# Designing a nanobody against a DUF86 protein

The nanobody covers a mostly helical surface of a DUF86 domain-containing protein from Coriobacteriia, where charged side chains mix with hydrophobic ones. Every structure and binding outcome here is computed rather than measured.

Target sequence: MNEKEADAIAQIAMYCEKIKRAQEKFFPTKDLFNEEALYRDGCAFYVQQIGEHVNDLSEGFIAAHAEIPWHQIRGFRNVIAHAYGNVDAEILWETITEDIPRLAEFCIHLQDERL

Starting nanobody: QVQLQESGGGLEQAGDSLRLSCAASGLTFSIGSMGWFRQAPGKEREFVAYIRRLFGDTYYTNSVKGRFTISRDNAKNTVYLQMNSLKPEDTAVYYCARIRNPDGIDSPENYDYWGQGTQVTVSS

Predicted starting complex, target first:
């Protein structure tokens, strides 16, 4: 993993951590997520940033780590949104509760393996 | 305005195979994590299979494990149910649905959008 890729992984891990802290701060209930725009829009921004940093990963890196769906994660940069600019709260909620923790574990594990 | 449409149902013999499709239509619908349910005459709607949107993890009710395979094609916004080794007890109307609350993937009340259903009939 080159320096550009290592930095991208560190950035992705950082945004995963920001989502985790937001979840802890708001005592992650779906009702609060639906009612609190700053919580929802903040998490949407972090998810979008995760998607942007995938652009710094080479195709070789992506092929070597295919257990993570990097091409689909890159789609996060377009924000999970419906027409009229609204975020799809259902997809975002599943992403931050079910998917982001797995991505975070991978990134941390990969950083630890670099020694 | 978002619609789910099942297709591919029909009459089959026991031991045959059938592939169901569930296509999403609508201007802004992103196909999410999806489940298949079935309802036999006089019975409640029961969970069959589920597939996650991002990582693609799959889950099955015990009676279909090893015979049915759920898959997805993100380019087509379509989810499939490949049904092999069909049995008469698989006879039902099959529905696809999009998850709303992933804390209970086997509970119909946790799904927001439902298709109209496609009939599968398996004769002995």

Numbering is sequential along each chain, not an antibody scheme. Each step mutates the nanobody and is compared with the reference, the best design so far.

## Step 1: R52L/F55Q

Problem: What happens when CDR2 takes R52L/F55Q?

Solution: Predicted affinity decreases sharply. The binder's Arg52 forms a salt bridge with target Glu98, while Phe55 rests against target Ile68, Pro69, Asp99 and Arg102. Both the charge and the ring disappear, and the variant cannot be placed reliably.

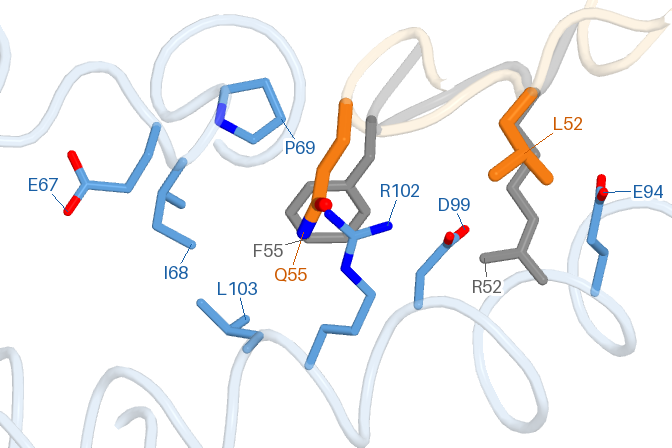
R52L/F55Q overlaid on the earlier pose near target Pro69 and Asp99, with old side chains gray, new ones orange and target residues blue. In every panel, a dashed line is a polar contact in that particular model; the description keeps to bonds found in a majority of the models.

## Step 2: R52N/D103R

Problem: How does R52N/D103R, spanning CDR2 and CDR3, fare?

Solution: It is predicted to bind more weakly. Reversing the binder's Asp103 could relieve repulsion from target Glu98, but neutral Asn52 cannot keep the salt bridge to that residue. The pose is uncertain, and the two effects cannot be separated.

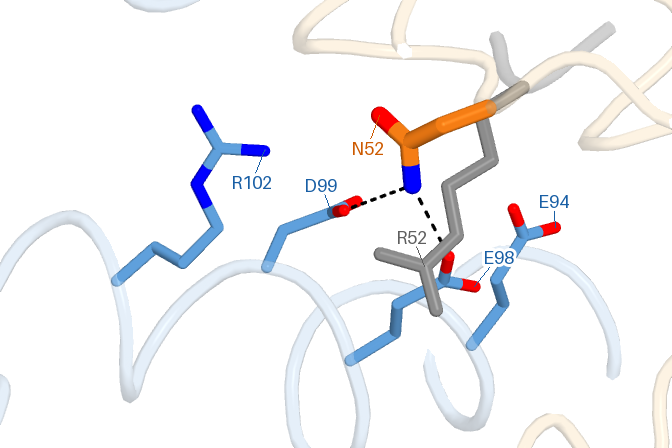
R52N with target Glu94, Glu98, Asp99 and Arg102.

## Step 3: L54I

Problem: Does shifting a side-chain branch in CDR2, L54I, matter?

Solution: Predicted affinity increases, and L54I joins the reference. Ile54 keeps leucine's contacts with target Gln72, Phe76 and Asp99 but leaves Pro69 and Ile73. The backbone of binder Arg100 gains a hydrogen bond to target Lys30, so the benefit may come from how the whole nanobody settles.

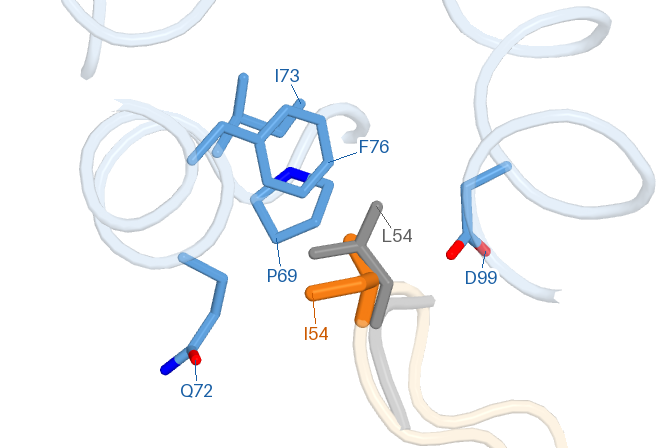
L54I among target Pro69, Gln72, Ile73, Phe76 and Asp99.

## Step 4: D57V

Problem: What does D57V do in CDR2?

Solution: The modelled interface deteriorates greatly. Asp57 pairs with target Arg102, which uncharged valine only grazes. Binder Phe29 also loses target His82, and binder Asn74 its hydrogen bond to target Gln72, suggesting that the salt bridge steadies a wider area.

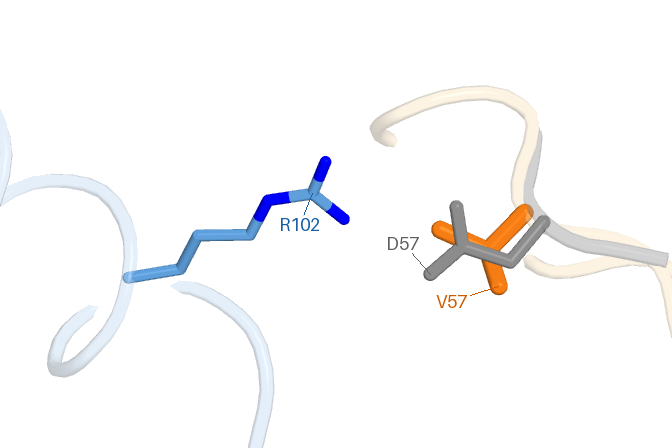
D57V beside target Arg102.

## Step 5: R52M/R53W

Problem: Can R52M/R53W replace both CDR2 arginines?

Solution: The variant is expected to be a much weaker binder. In the reference, Arg52 bonds to target Asp99 and the Glu98 backbone, while Arg53 lies against target Ile91 and hydrogen-bonds to Thr95. Two positive charges vanish beside an acidic surface, which may explain why no dependable pose emerges.

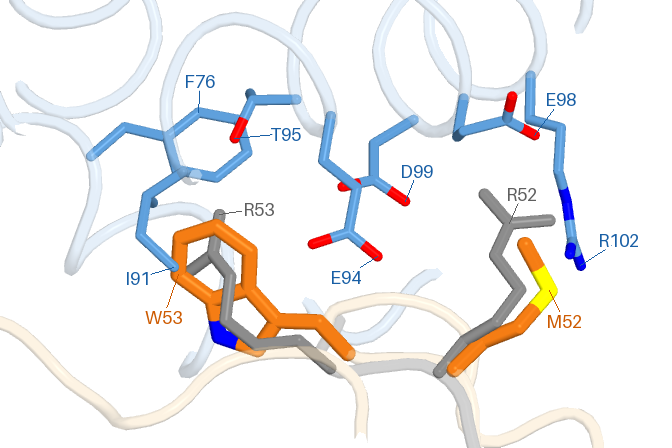
R52M/R53W overlaid on the earlier pose near target Ile91, Thr95, Glu98 and Asp99.

## Step 6: G32L/D57G

Problem: What follows from G32L/D57G in CDR1 and CDR2?

Solution: The pair is predicted to be strongly deleterious, and its placement is unresolved. Gly57 cannot form the salt bridge to target Arg102. Leu32 adds bulk where glycine just brushes target Ile91, though crowding is only a guess.

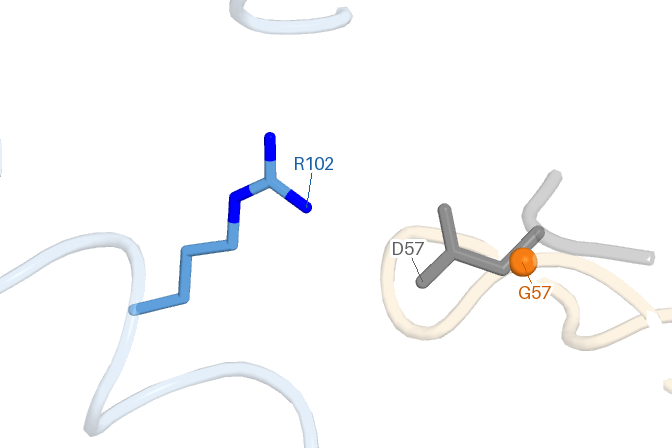
D57G next to target Arg102.

## Step 7: I54E/I99R

Problem: How do the charges of I54E/I99R affect CDR2 and CDR3?

Solution: Predicted affinity decreases steeply, with no trustworthy pose. Glu54 puts an acid where isoleucine meets target Phe76 and Asp99, plausibly a poor match for both. Binder Ile99 hardly reaches target Glu94, and arginine's effect there is unknown.

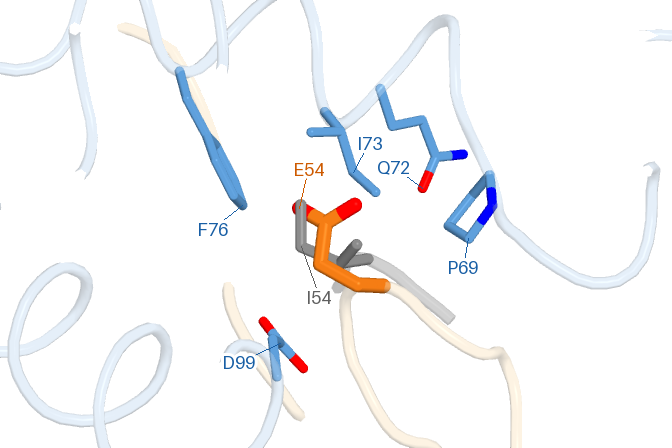
I54E with target Gln72, Phe76 and Asp99.

## Step 8: R52V

Problem: What is the effect of R52V alone?

Solution: This variant is predicted to bind far more weakly, and its pose is unreliable. Short, nonpolar valine cannot reproduce arginine's bonds to target Glu98 and Asp99. Losing Arg52 could therefore account for much of steps 1, 2 and 5.

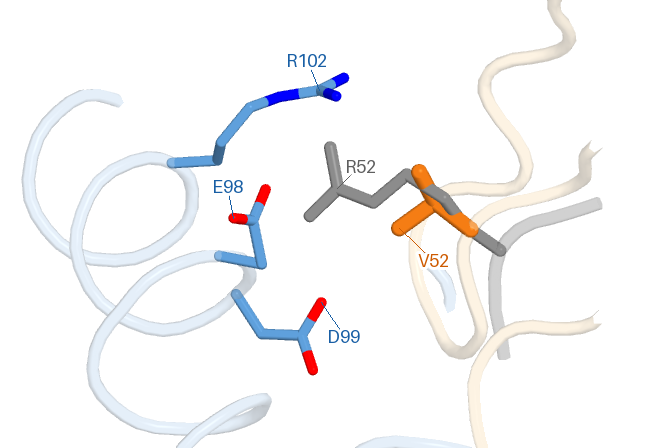
R52V facing target Glu98, Asp99 and Arg102.

## Step 9: F55I

Problem: Can another hydrophobic residue serve in CDR2, as in F55I?

Solution: A large decrease in affinity is predicted, with no settled binding mode. Phe55 spans target Ile68, Pro69, Asp99 and Arg102. Isoleucine is shorter and branched, so the ring's reach and flat shape probably matter beyond hydrophobicity.

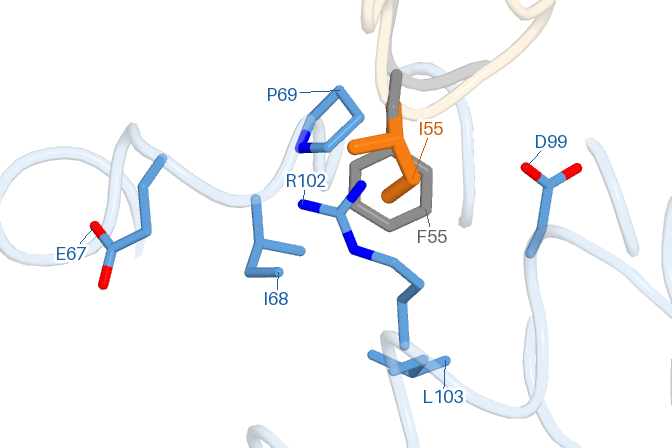
F55I near target Ile68, Pro69, Asp99 and Arg102.

## Step 10: I54Q/D57L

Problem: How does CDR2 respond to I54Q/D57L?

Solution: The modelled interface deteriorates severely, leaving the pose in doubt. Gln54 brings a polar group to target Phe76, and Leu57 has no charge for target Arg102. Either could be responsible.

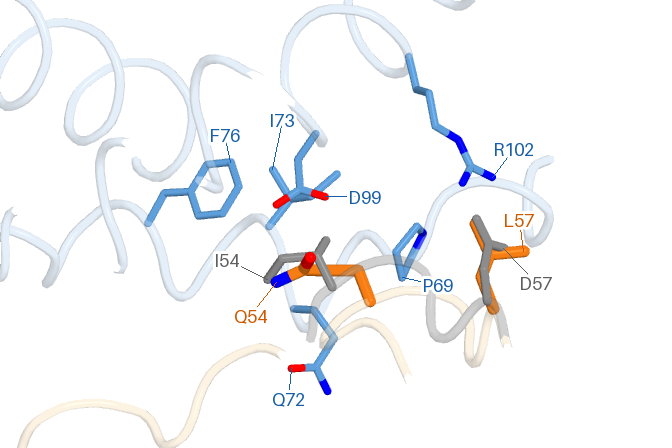
I54Q/D57L overlaid on the earlier pose near target Phe76, Asp99 and Arg102.

## Step 11: S30I

Problem: What does S30I contribute in CDR1?

Solution: It is predicted to be neutral, and the reference stands. Serine only skims target Ile91, and isoleucine skims both Ile91 and His82, apparently burying little. Binder Asp103 moves away from target Glu98 without evident benefit.

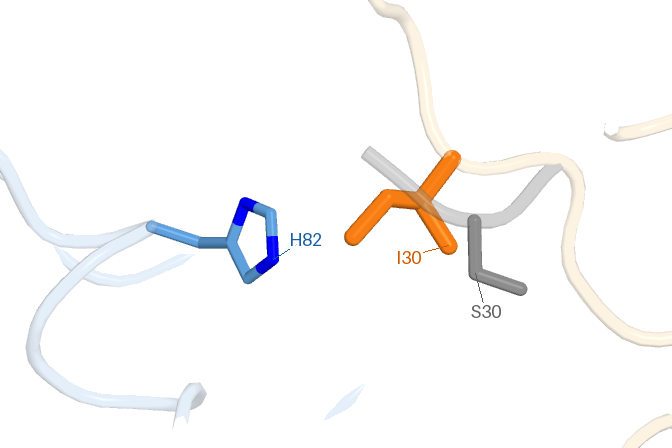
S30I beside target His82.

## Step 12: D57F

Problem: What happens with the aromatic CDR2 mutation D57F?

Solution: Predicted affinity decreases. The pose changes, and Phe57 contacts target Ile68, Pro69, Asp99, Arg102 and Leu103, largely the patch that binder Phe55 occupies in the reference. This packing may partly offset the lost salt bridge, since the drop is smaller than with valine.

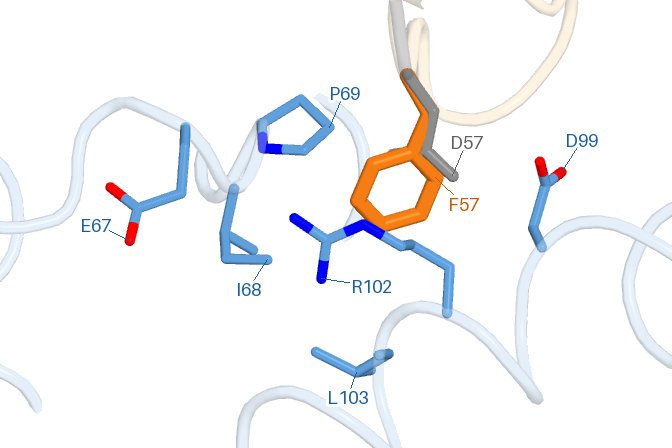
D57F near target Ile68, Pro69 and Arg102, with the old binder overlaid on the new pose.

## Step 13: F29Y/D112A

Problem: How does F29Y/D112A, in CDR1 and CDR3, compare?

Solution: It is expected to be a stronger binder and becomes the reference. Whereas Phe29 touches target His82, Tyr29 hydrogen-bonds to the target's Gly75 backbone and nestles against Asn78, Val79 and Ile91. Ala112 removes an acid near target Glu90, which now pairs with binder Arg98. Arg98 also gains target Ile91 and binder Pro102 gains Glu94, although the Lys30 bond is lost. Either mutation could drive the gain.

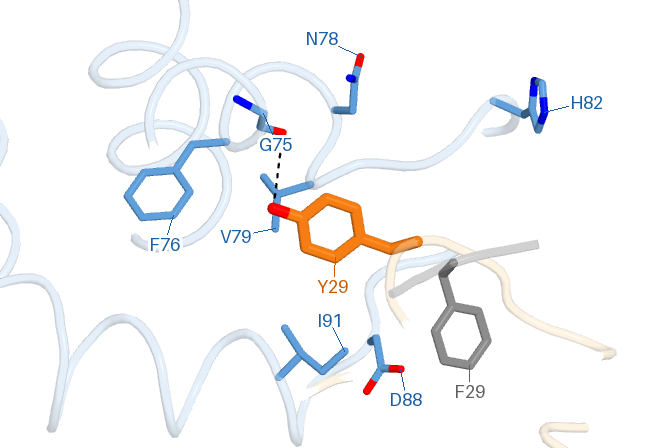
F29Y among target Gly75, Asn78, Val79, His82 and Ile91.

## Step 14: R52H

Problem: Can histidine stand in for arginine, through R52H?

Solution: The mutation is predicted to be highly deleterious. Shorter and mostly uncharged, His52 hydrogen-bonds to target Asp99 but loses arginine's salt bridges to Glu98 and Asp99. Binder Tyr50 and Pro102 also release target Glu94, while the Lys30 bond returns. Hydrogen bonding alone seems insufficient here.

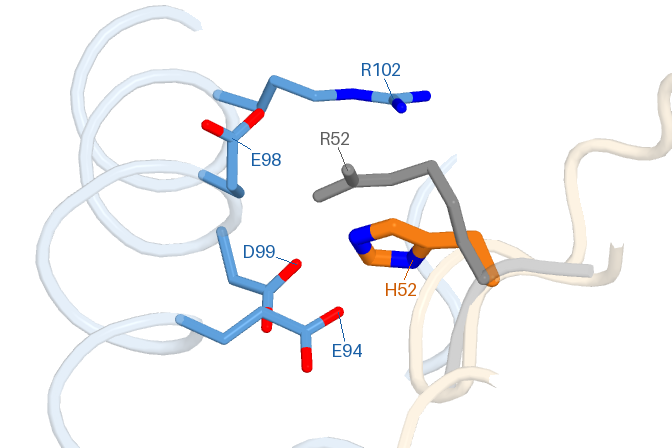
R52H with target Glu94, Glu98 and Asp99.

## Step 15: Y29I

Problem: What does Y29I change in CDR1?

Solution: The nanobody is predicted to bind more weakly. Ile29 touches target Val79 and Asp88 but gives up Asn78, Ile91 and the hydrogen bond to Gly75. Tyrosine's ring and hydroxyl appear to suit this site better.

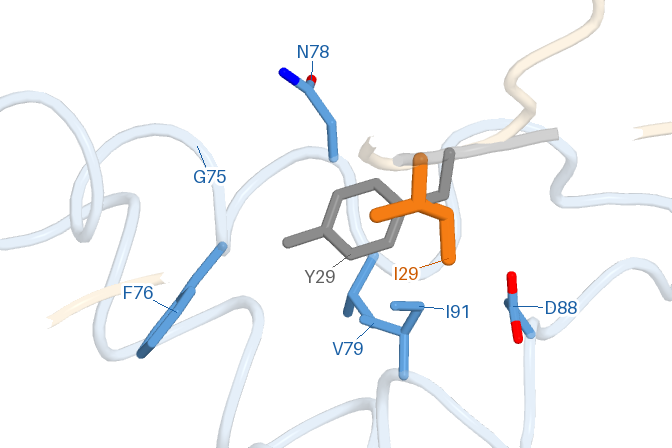
Y29I near target Gly75, Val79, Asp88 and Ile91.

## Step 16: Y50H/R100K

Problem: What results from Y50H/R100K in CDR2 and CDR3?

Solution: The modelled interface improves, so both mutations enter the reference. His50 drops tyrosine's hydrogen bond to target Glu94 and finds no lasting partner. Binder Arg52 now pairs with Glu94 and sits clear of target Arg102, while Ile54 leaves Gln72. Lys100 keeps arginine's contact with target Glu90, and its backbone bonds to Lys30. Better charge pairing may help, but neither mutation is tested alone.

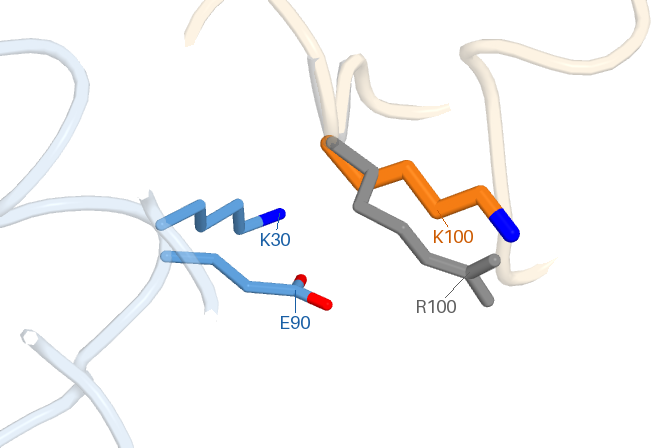
R100K with target Lys30 and Glu90.

## Step 17: R53G/F55M

Problem: How does R53G/F55M fare in CDR2?

Solution: Predicted affinity decreases dramatically. Gly53 forfeits target Ile91 and Thr95, while Met55 trades Ile68 for Leu103. The binder's backbone at 54 and 55 gains hydrogen bonds to target Asp99, but Tyr29 loses Gly75, Arg52 loses Glu94 and Lys100 loses Glu90. The local gains seem to cost contacts across the interface.

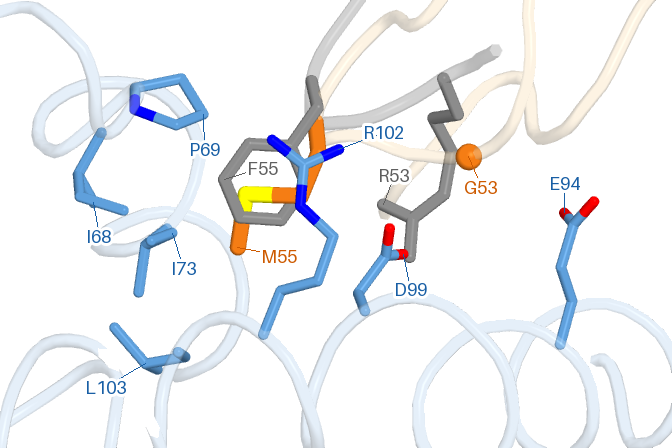
R53G/F55M near target Ile68, Pro69, Glu94, Asp99 and Leu103.

## The final design

The best design, from step 16, carries F29Y/Y50H/L54I/R100K/D112A. It is predicted to bind much more tightly than the start, with a confidently modelled interface.

Final nanobody: QVQLQESGGGLEQAGDSLRLSCAASGLTYSIGSMGWFRQAPGKEREFVAHIRRIFGDTYYTNSVKGRFTISRDNAKNTVYLQMNSLKPEDTAVYYCARIKNPDGIDSPENYAYWGQGTQVTVSS

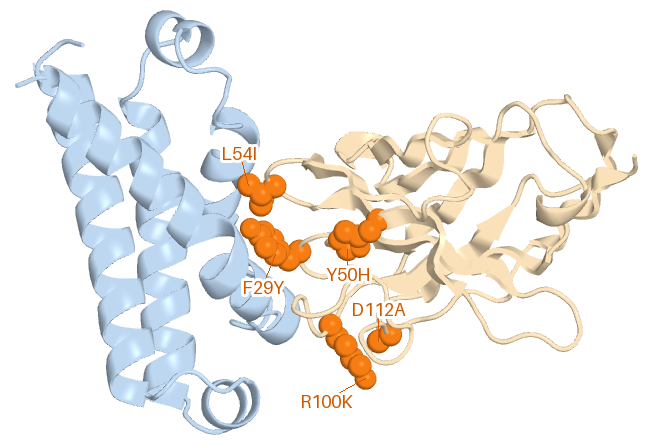
The final complex, with the target pale blue, the binder pale orange and the mutated side chains as orange spheres.

## What this target wants

The predictions favor a CDR2 that combines charge pairing with well-shaped hydrophobic residues. Binder position 52 calls for arginine facing the target's acidic Glu94, Glu98 and Asp99, and position 57 for aspartate opposite Arg102. Isoleucine at 54 suits target Phe76, and phenylalanine at 55 suits Ile68 and Pro69. Arg53 links target Ile91 and Thr95, though it is never mutated alone.

In CDR1, the models favor tyrosine at 29, reaching the target's Gly75 backbone, with Ser33 bonding to Glu94. In CDR3, the best design sets Arg98 against target Asp88 and Glu90, Lys100 beside Glu90, and an uncharged residue at 112.

The predictions argue against removing the charge at 52 or 57, or the ring at 29 or 55. Polar residues at 54 also look unfavorable, although they appear only in double mutations.